# Editing a minibinder against a heme-binding protein

How do you grip a surface where oily side chains sit beside exposed backbone and charged groups? Covering the oily parts pays, but a polar group buried along with them needs a new hydrogen-bond partner. That is the problem at this site on an actinomycete heme-binding protein, approached here with a 94-residue minibinder.

The target sequence: MSSLTLAAAEEIIEAAHKRAQAIGKAVSVAVVDAGGFPIAIRRPDGARPLTPDIARAKAYTAAVMQRPGKMLKKWQESQPVFFSQLSQLPGAALPIMAAEGSVTVKKDGEVVGGLGIAGGTAEEDQLIAEEVLEALGYELEFAAWGVAGSPAGKDR

The starting binder: GEEETEEEEEEKEFDKAFENFLKNVARRFLLMLKFMNPKEQVERIKLAISLLQKMLKENVLNEEQARQAKEMIEALKKLLKEVEKKYGGEDEDQ

Every structure and binding effect here comes from computation, with nothing measured. The binder's first helix runs along target V64, M65 and the loop around G91, while its second meets F82, L89 and P90. Each mutant is built on and compared with the best design so far, the template.

## E9Q

True or false: E9Q binds less tightly than the template? False; predicted binding is roughly equal. Binder position 9 makes no lasting target contact with or without its charge. The template stays.

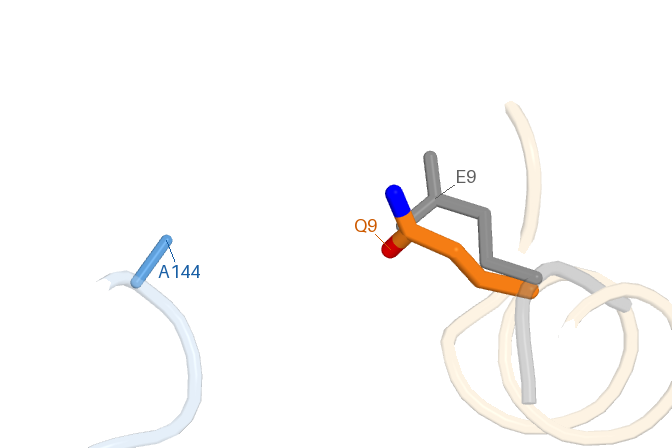
E9Q near target A144, with the old side chain gray, the new one orange and target residues blue. These views use one predicted model apiece and draw its polar contacts as dashes; the discussion ignores those that don't recur across predictions.

## V25R

Should you prioritize V25R? No; predicted binding falls sharply. The binder's valine rests against target G91 and A92. Arginine keeps those contacts and adds hydrogen bonds to Y60 and the L86 backbone, but binder N24 loses its bond to target V64. A long, charged side chain probably fits poorly in this spot.

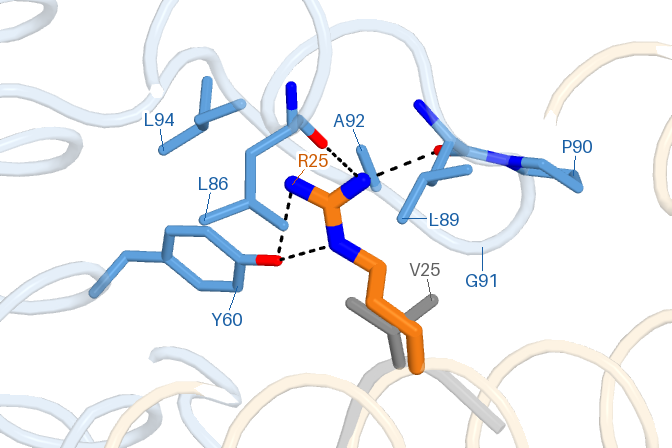
V25R with target Y60, L86 and L89 through A92.

## F21W

What effect does F21W have? A strongly unfavourable one on predicted binding. Binder F21 nestles among target V64, M65, L86 and I96. Tryptophan trades I96 for L89, and binder R28 loses its hydrogen bond to the target's G36 backbone. The larger ring seems unable to seat itself the same way.

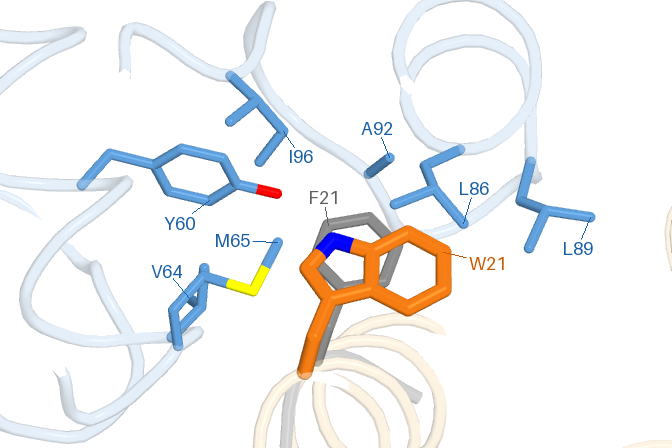
F21W among target V64, M65, L86, L89 and I96.

## N24G

Does the binder do better with N24G? No, it is predicted to bind worse. Binder N24 lies against target V64 and hydrogen-bonds to its backbone. Glycine gives up both interactions, and may also loosen the helix.

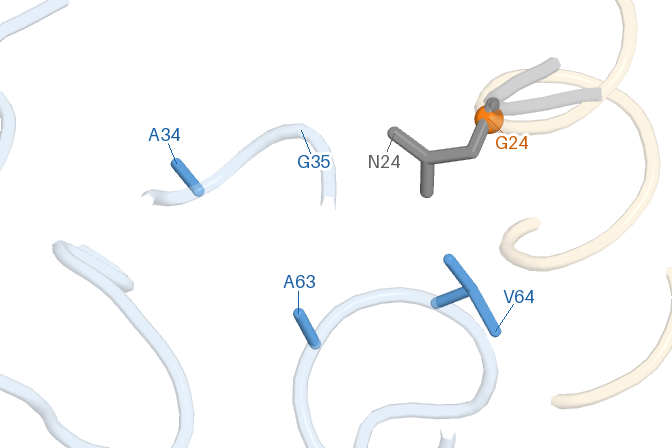
N24G beside target A34, G35, A63 and V64.

## V25L/R44Y

Is it true that V25L/R44Y binds less tightly? Yes, the prediction is weaker binding. Leucine adds target L89 to valine's contacts, and tyrosine settles against P90, which arginine only grazed. More contact brings no benefit here. Crowding around that loop is plausible, but neither edit can be blamed alone.

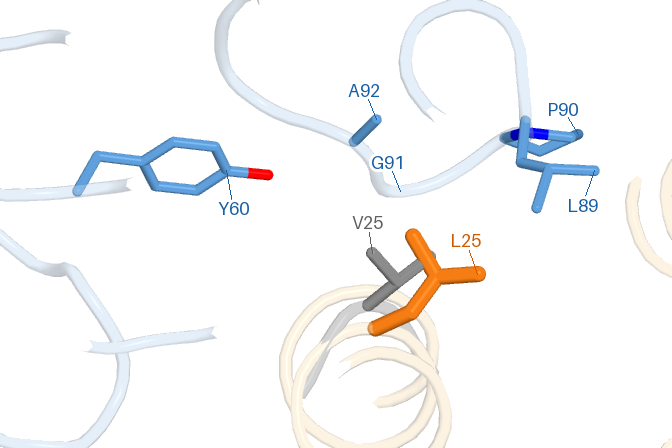
The V25L edit with target Y60 and L89 through A92.

## A17S/F21L

Is A17S/F21L worth prioritizing? No; expected binding drops. Serine retains alanine's contact with target M65, bonds to its backbone and reaches W75. Leucine, like tryptophan before it, swaps target I96 for L89. That shared loss suggests I96 matters, although the serine could also be responsible.

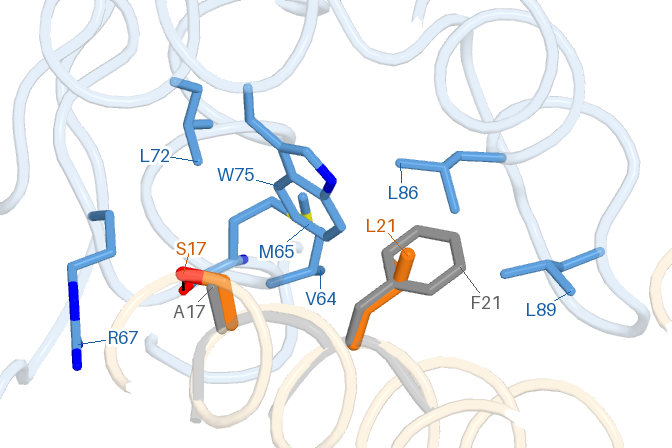
A17S/F21L with target V64, M65, W75, L86 and L89.

## N24L

How does N24L affect binding? The modelled binding suffers badly. Leucine touches target V64 and Q66 but cannot make asparagine's hydrogen bond to the V64 backbone. Glycine and leucine both lose that bond, which points to its importance. Leucine may fare worse because it covers a polar group without satisfying it.

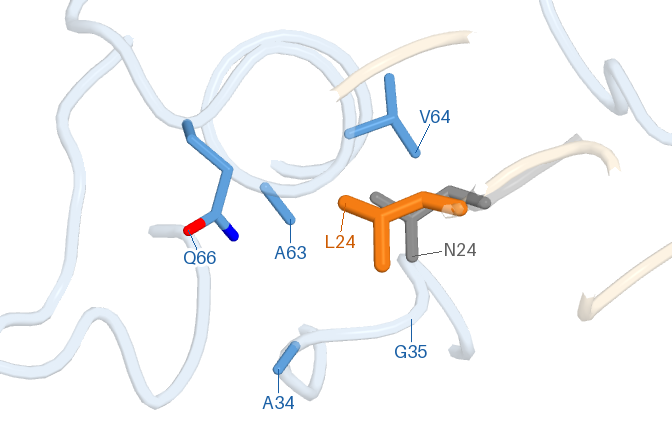
N24L beside target A63, V64 and Q66.

## F14E

Does F14E make a better binder? Yes, by prediction, and it becomes the template. Binder F14 touched target W75, Q79, F82 and F83, whereas glutamate keeps only W75. Elsewhere, binder A17 gains W75 and binder V60 gains F82, while E13 and N20 lose some packing. These contacts do not readily explain the gain.

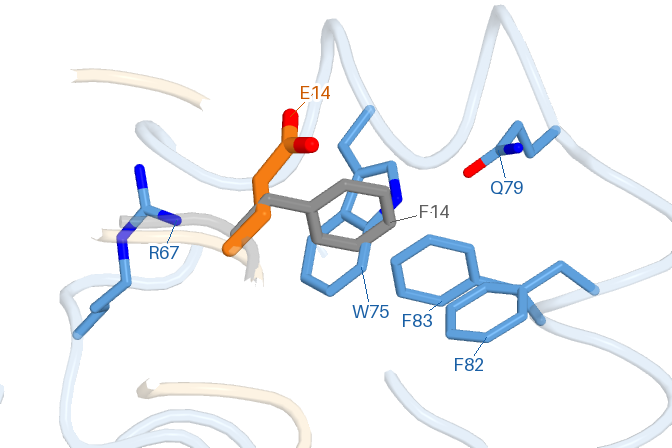
F14E with target R67, W75, Q79, F82 and F83.

## F29I

True or false: F29I weakens binding? False; the computed binding is about level. Isoleucine meets target P90 just as phenylalanine did, though binder V25 slips off target A92. An aromatic ring appears unnecessary here. The template is unchanged.

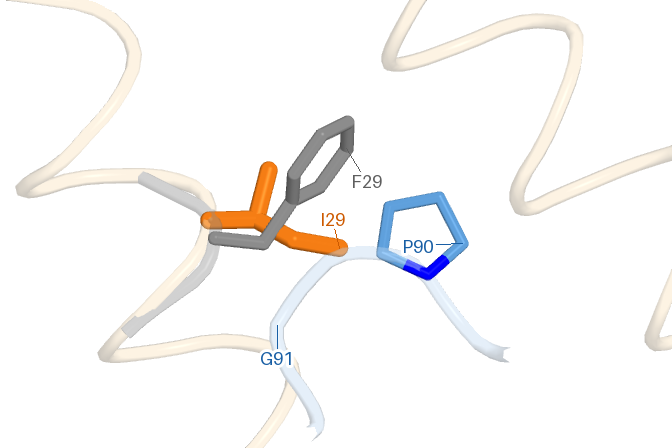
F29I next to target P90 and G91.

## E9I

Should E9I move up your queue? There is no particular reason, as predicted binding is unchanged. Glutamate had no lasting contact, and isoleucine merely brushes target P151. This position still looks peripheral, and it keeps its glutamate.

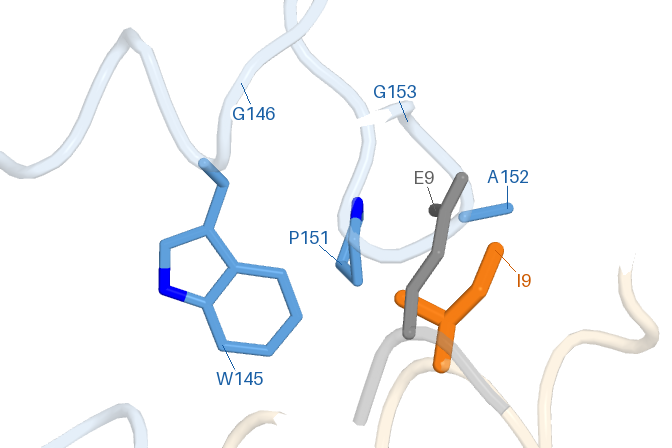
E9I near target W145, G146 and P151 through G153.

## M55I

What does M55I do to binding? It improves it in the model, and joins F14E in the template. Both side chains contact target F82 and Q85. Meanwhile binder A17 shifts from target W75 to L72, and binder K16 approaches the like-charged R67. The contacts offer no clear cause, though the less flexible isoleucine may fit at a lower entropic cost.

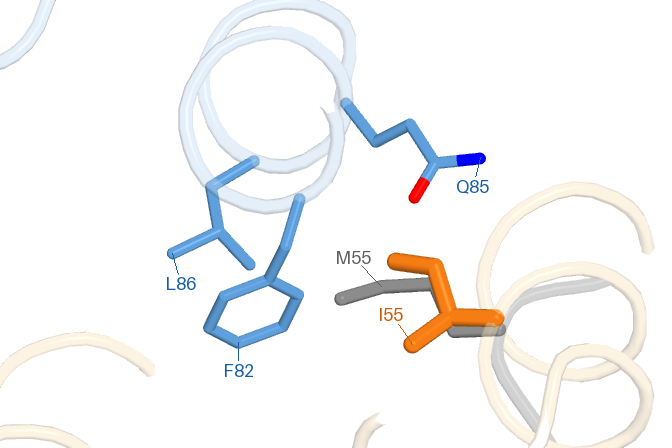
M55I against target F82, Q85 and L86.

## L31A

Is binding better with L31A? No, it is expected to be worse. Binder L31 leans on target F37, which alanine is too short to reach. Binder R28 also moves its hydrogen bonding from target G36 to G35 and G91. The lost hydrophobic contact is the simplest explanation.

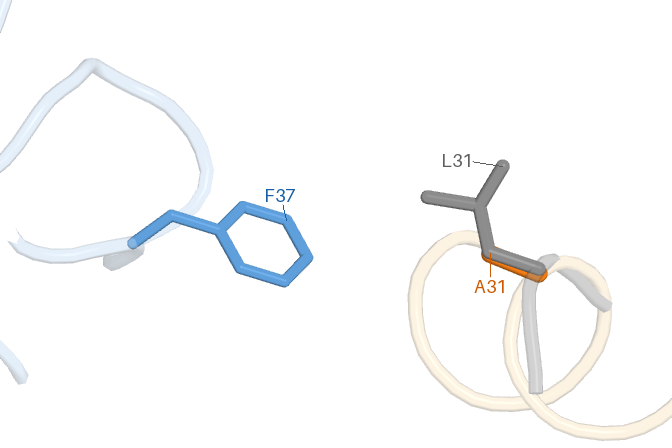
L31A facing target F37.

## A17G

Is it true that A17G binds less tightly? It is, according to the prediction. The binder's alanine fits against target M65 and L72, while glycine only skims V64 and M65. Binder N20 gains a bond to the V64 backbone but loses M65. Removing the methyl group probably costs both packing and helix stability.

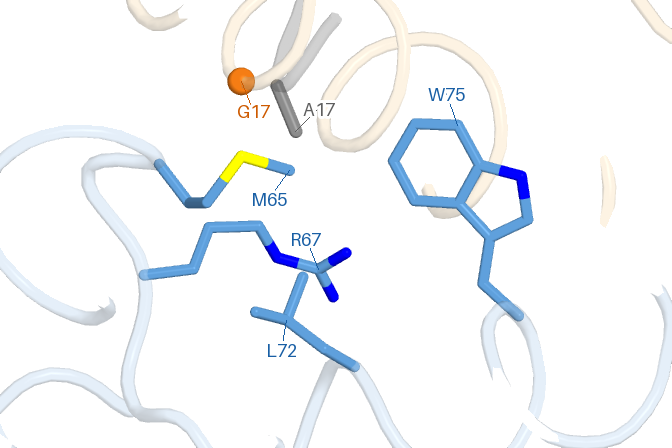
A17G with target M65, R67, L72 and W75.

## E14Y/A48Y

Does E14Y/A48Y deserve priority? Yes; predicted binding rises, and both edits enter the template. Binder Y14 keeps target W75 and adds L72, a partner the original phenylalanine lacked. Binder Y48 extends alanine's contact with target P90 to L89. Binder R28 now bonds to the backbones of target G35 and G91, and I55 reaches L86. Broader hydrophobic cover may explain the gain, but the two tyrosines' shares cannot be separated.

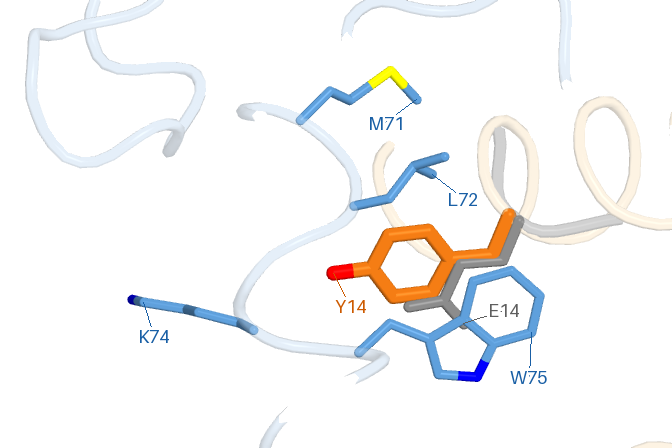
The E14Y edit with target M71, L72, K74 and W75.

## E4L

How would you characterise E4L? As neutral, with modelled binding essentially unaltered. Position 4 lies in a loop near the binder's N-terminus, where neither side chain holds a target contact. The edit is left behind.

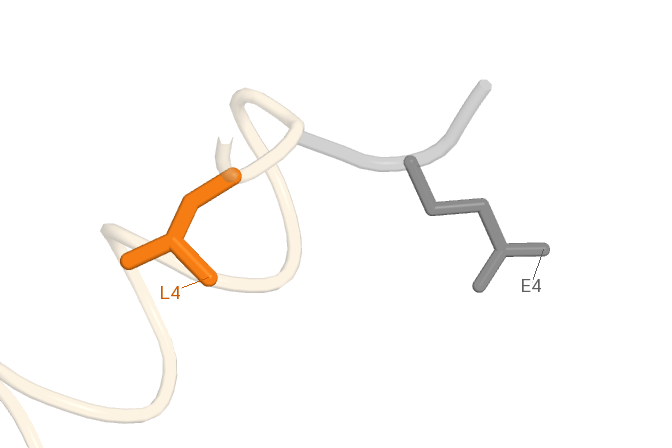
E4L, with the old binder laid onto the new pose and no target residue close enough to draw.

## R44Q

Does the binder hold on better with R44Q? No, about the same by prediction. Arginine and glutamine on the second helix both just graze target P90, so the charge seems to matter little. The template keeps R44.

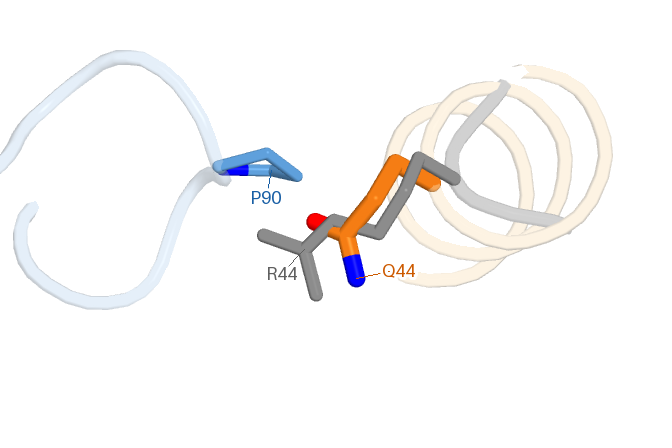
R44Q near target P90.

## F21Y

True or false: F21Y loosens the binder's hold? False; expected binding is roughly equal. Tyrosine preserves the contacts with target V64, M65, L86 and I96, and adds a hydrogen bond to the L86 backbone. That bond may only repay the cost of taking the hydroxyl out of water. F21 stays.

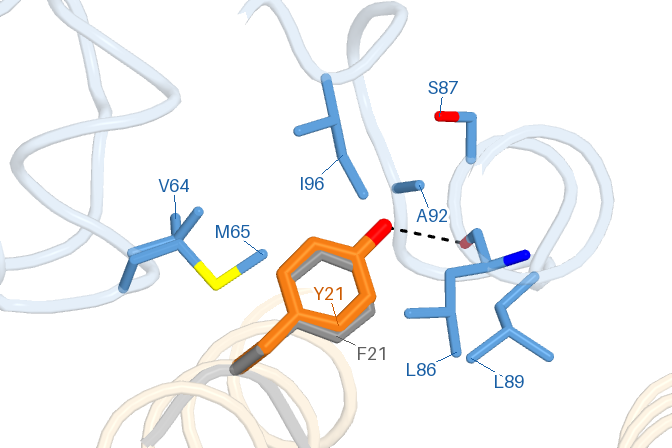
F21Y among target V64, M65, L86, S87 and I96.

## What this target wants

The best design is the E14Y/A48Y mutant, which is F14Y/A48Y/M55I relative to the start. It is predicted to bind far better than the starting binder, with a confidently modelled interface.

Its sequence: GEEETEEEEEEKEYDKAFENFLKNVARRFLLMLKFMNPKEQVERIKLYISLLQKILKENVLNEEQARQAKEMIEALKKLLKEVEKKYGGEDEDQ

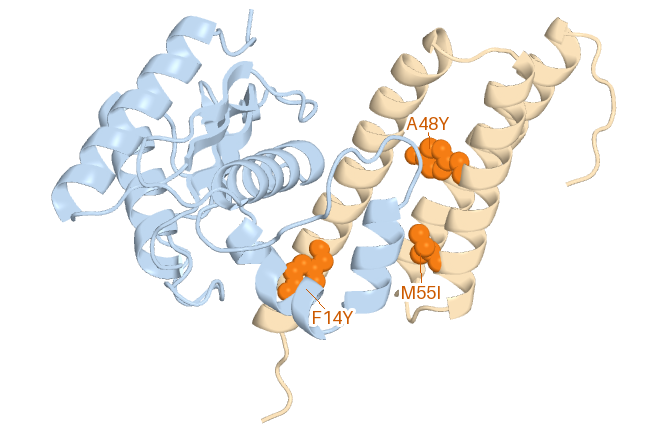
The final complex, with the target pale blue, the binder pale orange and side chains that differ from the start as orange spheres.

On the binder's first helix, the predictions favor a close fit: alanine at 17 against target M65 and L72, phenylalanine or tyrosine at 21 reaching I96, asparagine at 24 bonding to the V64 backbone, and compact valine at 25 against G91 and A92. Leucine at 31 covers target F37, and either phenylalanine or isoleucine serves at 29. Binder R28's backbone bonds and E13's salt bridge to target R67 also feature in the final interface, though neither residue was edited.

On the second helix, they favor isoleucine at 55 against target F82 and Q85. Tyrosine at 48, over L89 and P90, is favored as a pair with tyrosine at 14, over L72 and W75. Binder positions 4 and 9 look tolerant, as does glutamine at 44.

The predictions argue against tryptophan at 21, arginine at 25, losing the hydrogen bond at 24, and trimming 17 or 31. Extra contacts alone are a poor guide, since this site appears to reward side chains that fit without disturbing their neighbours.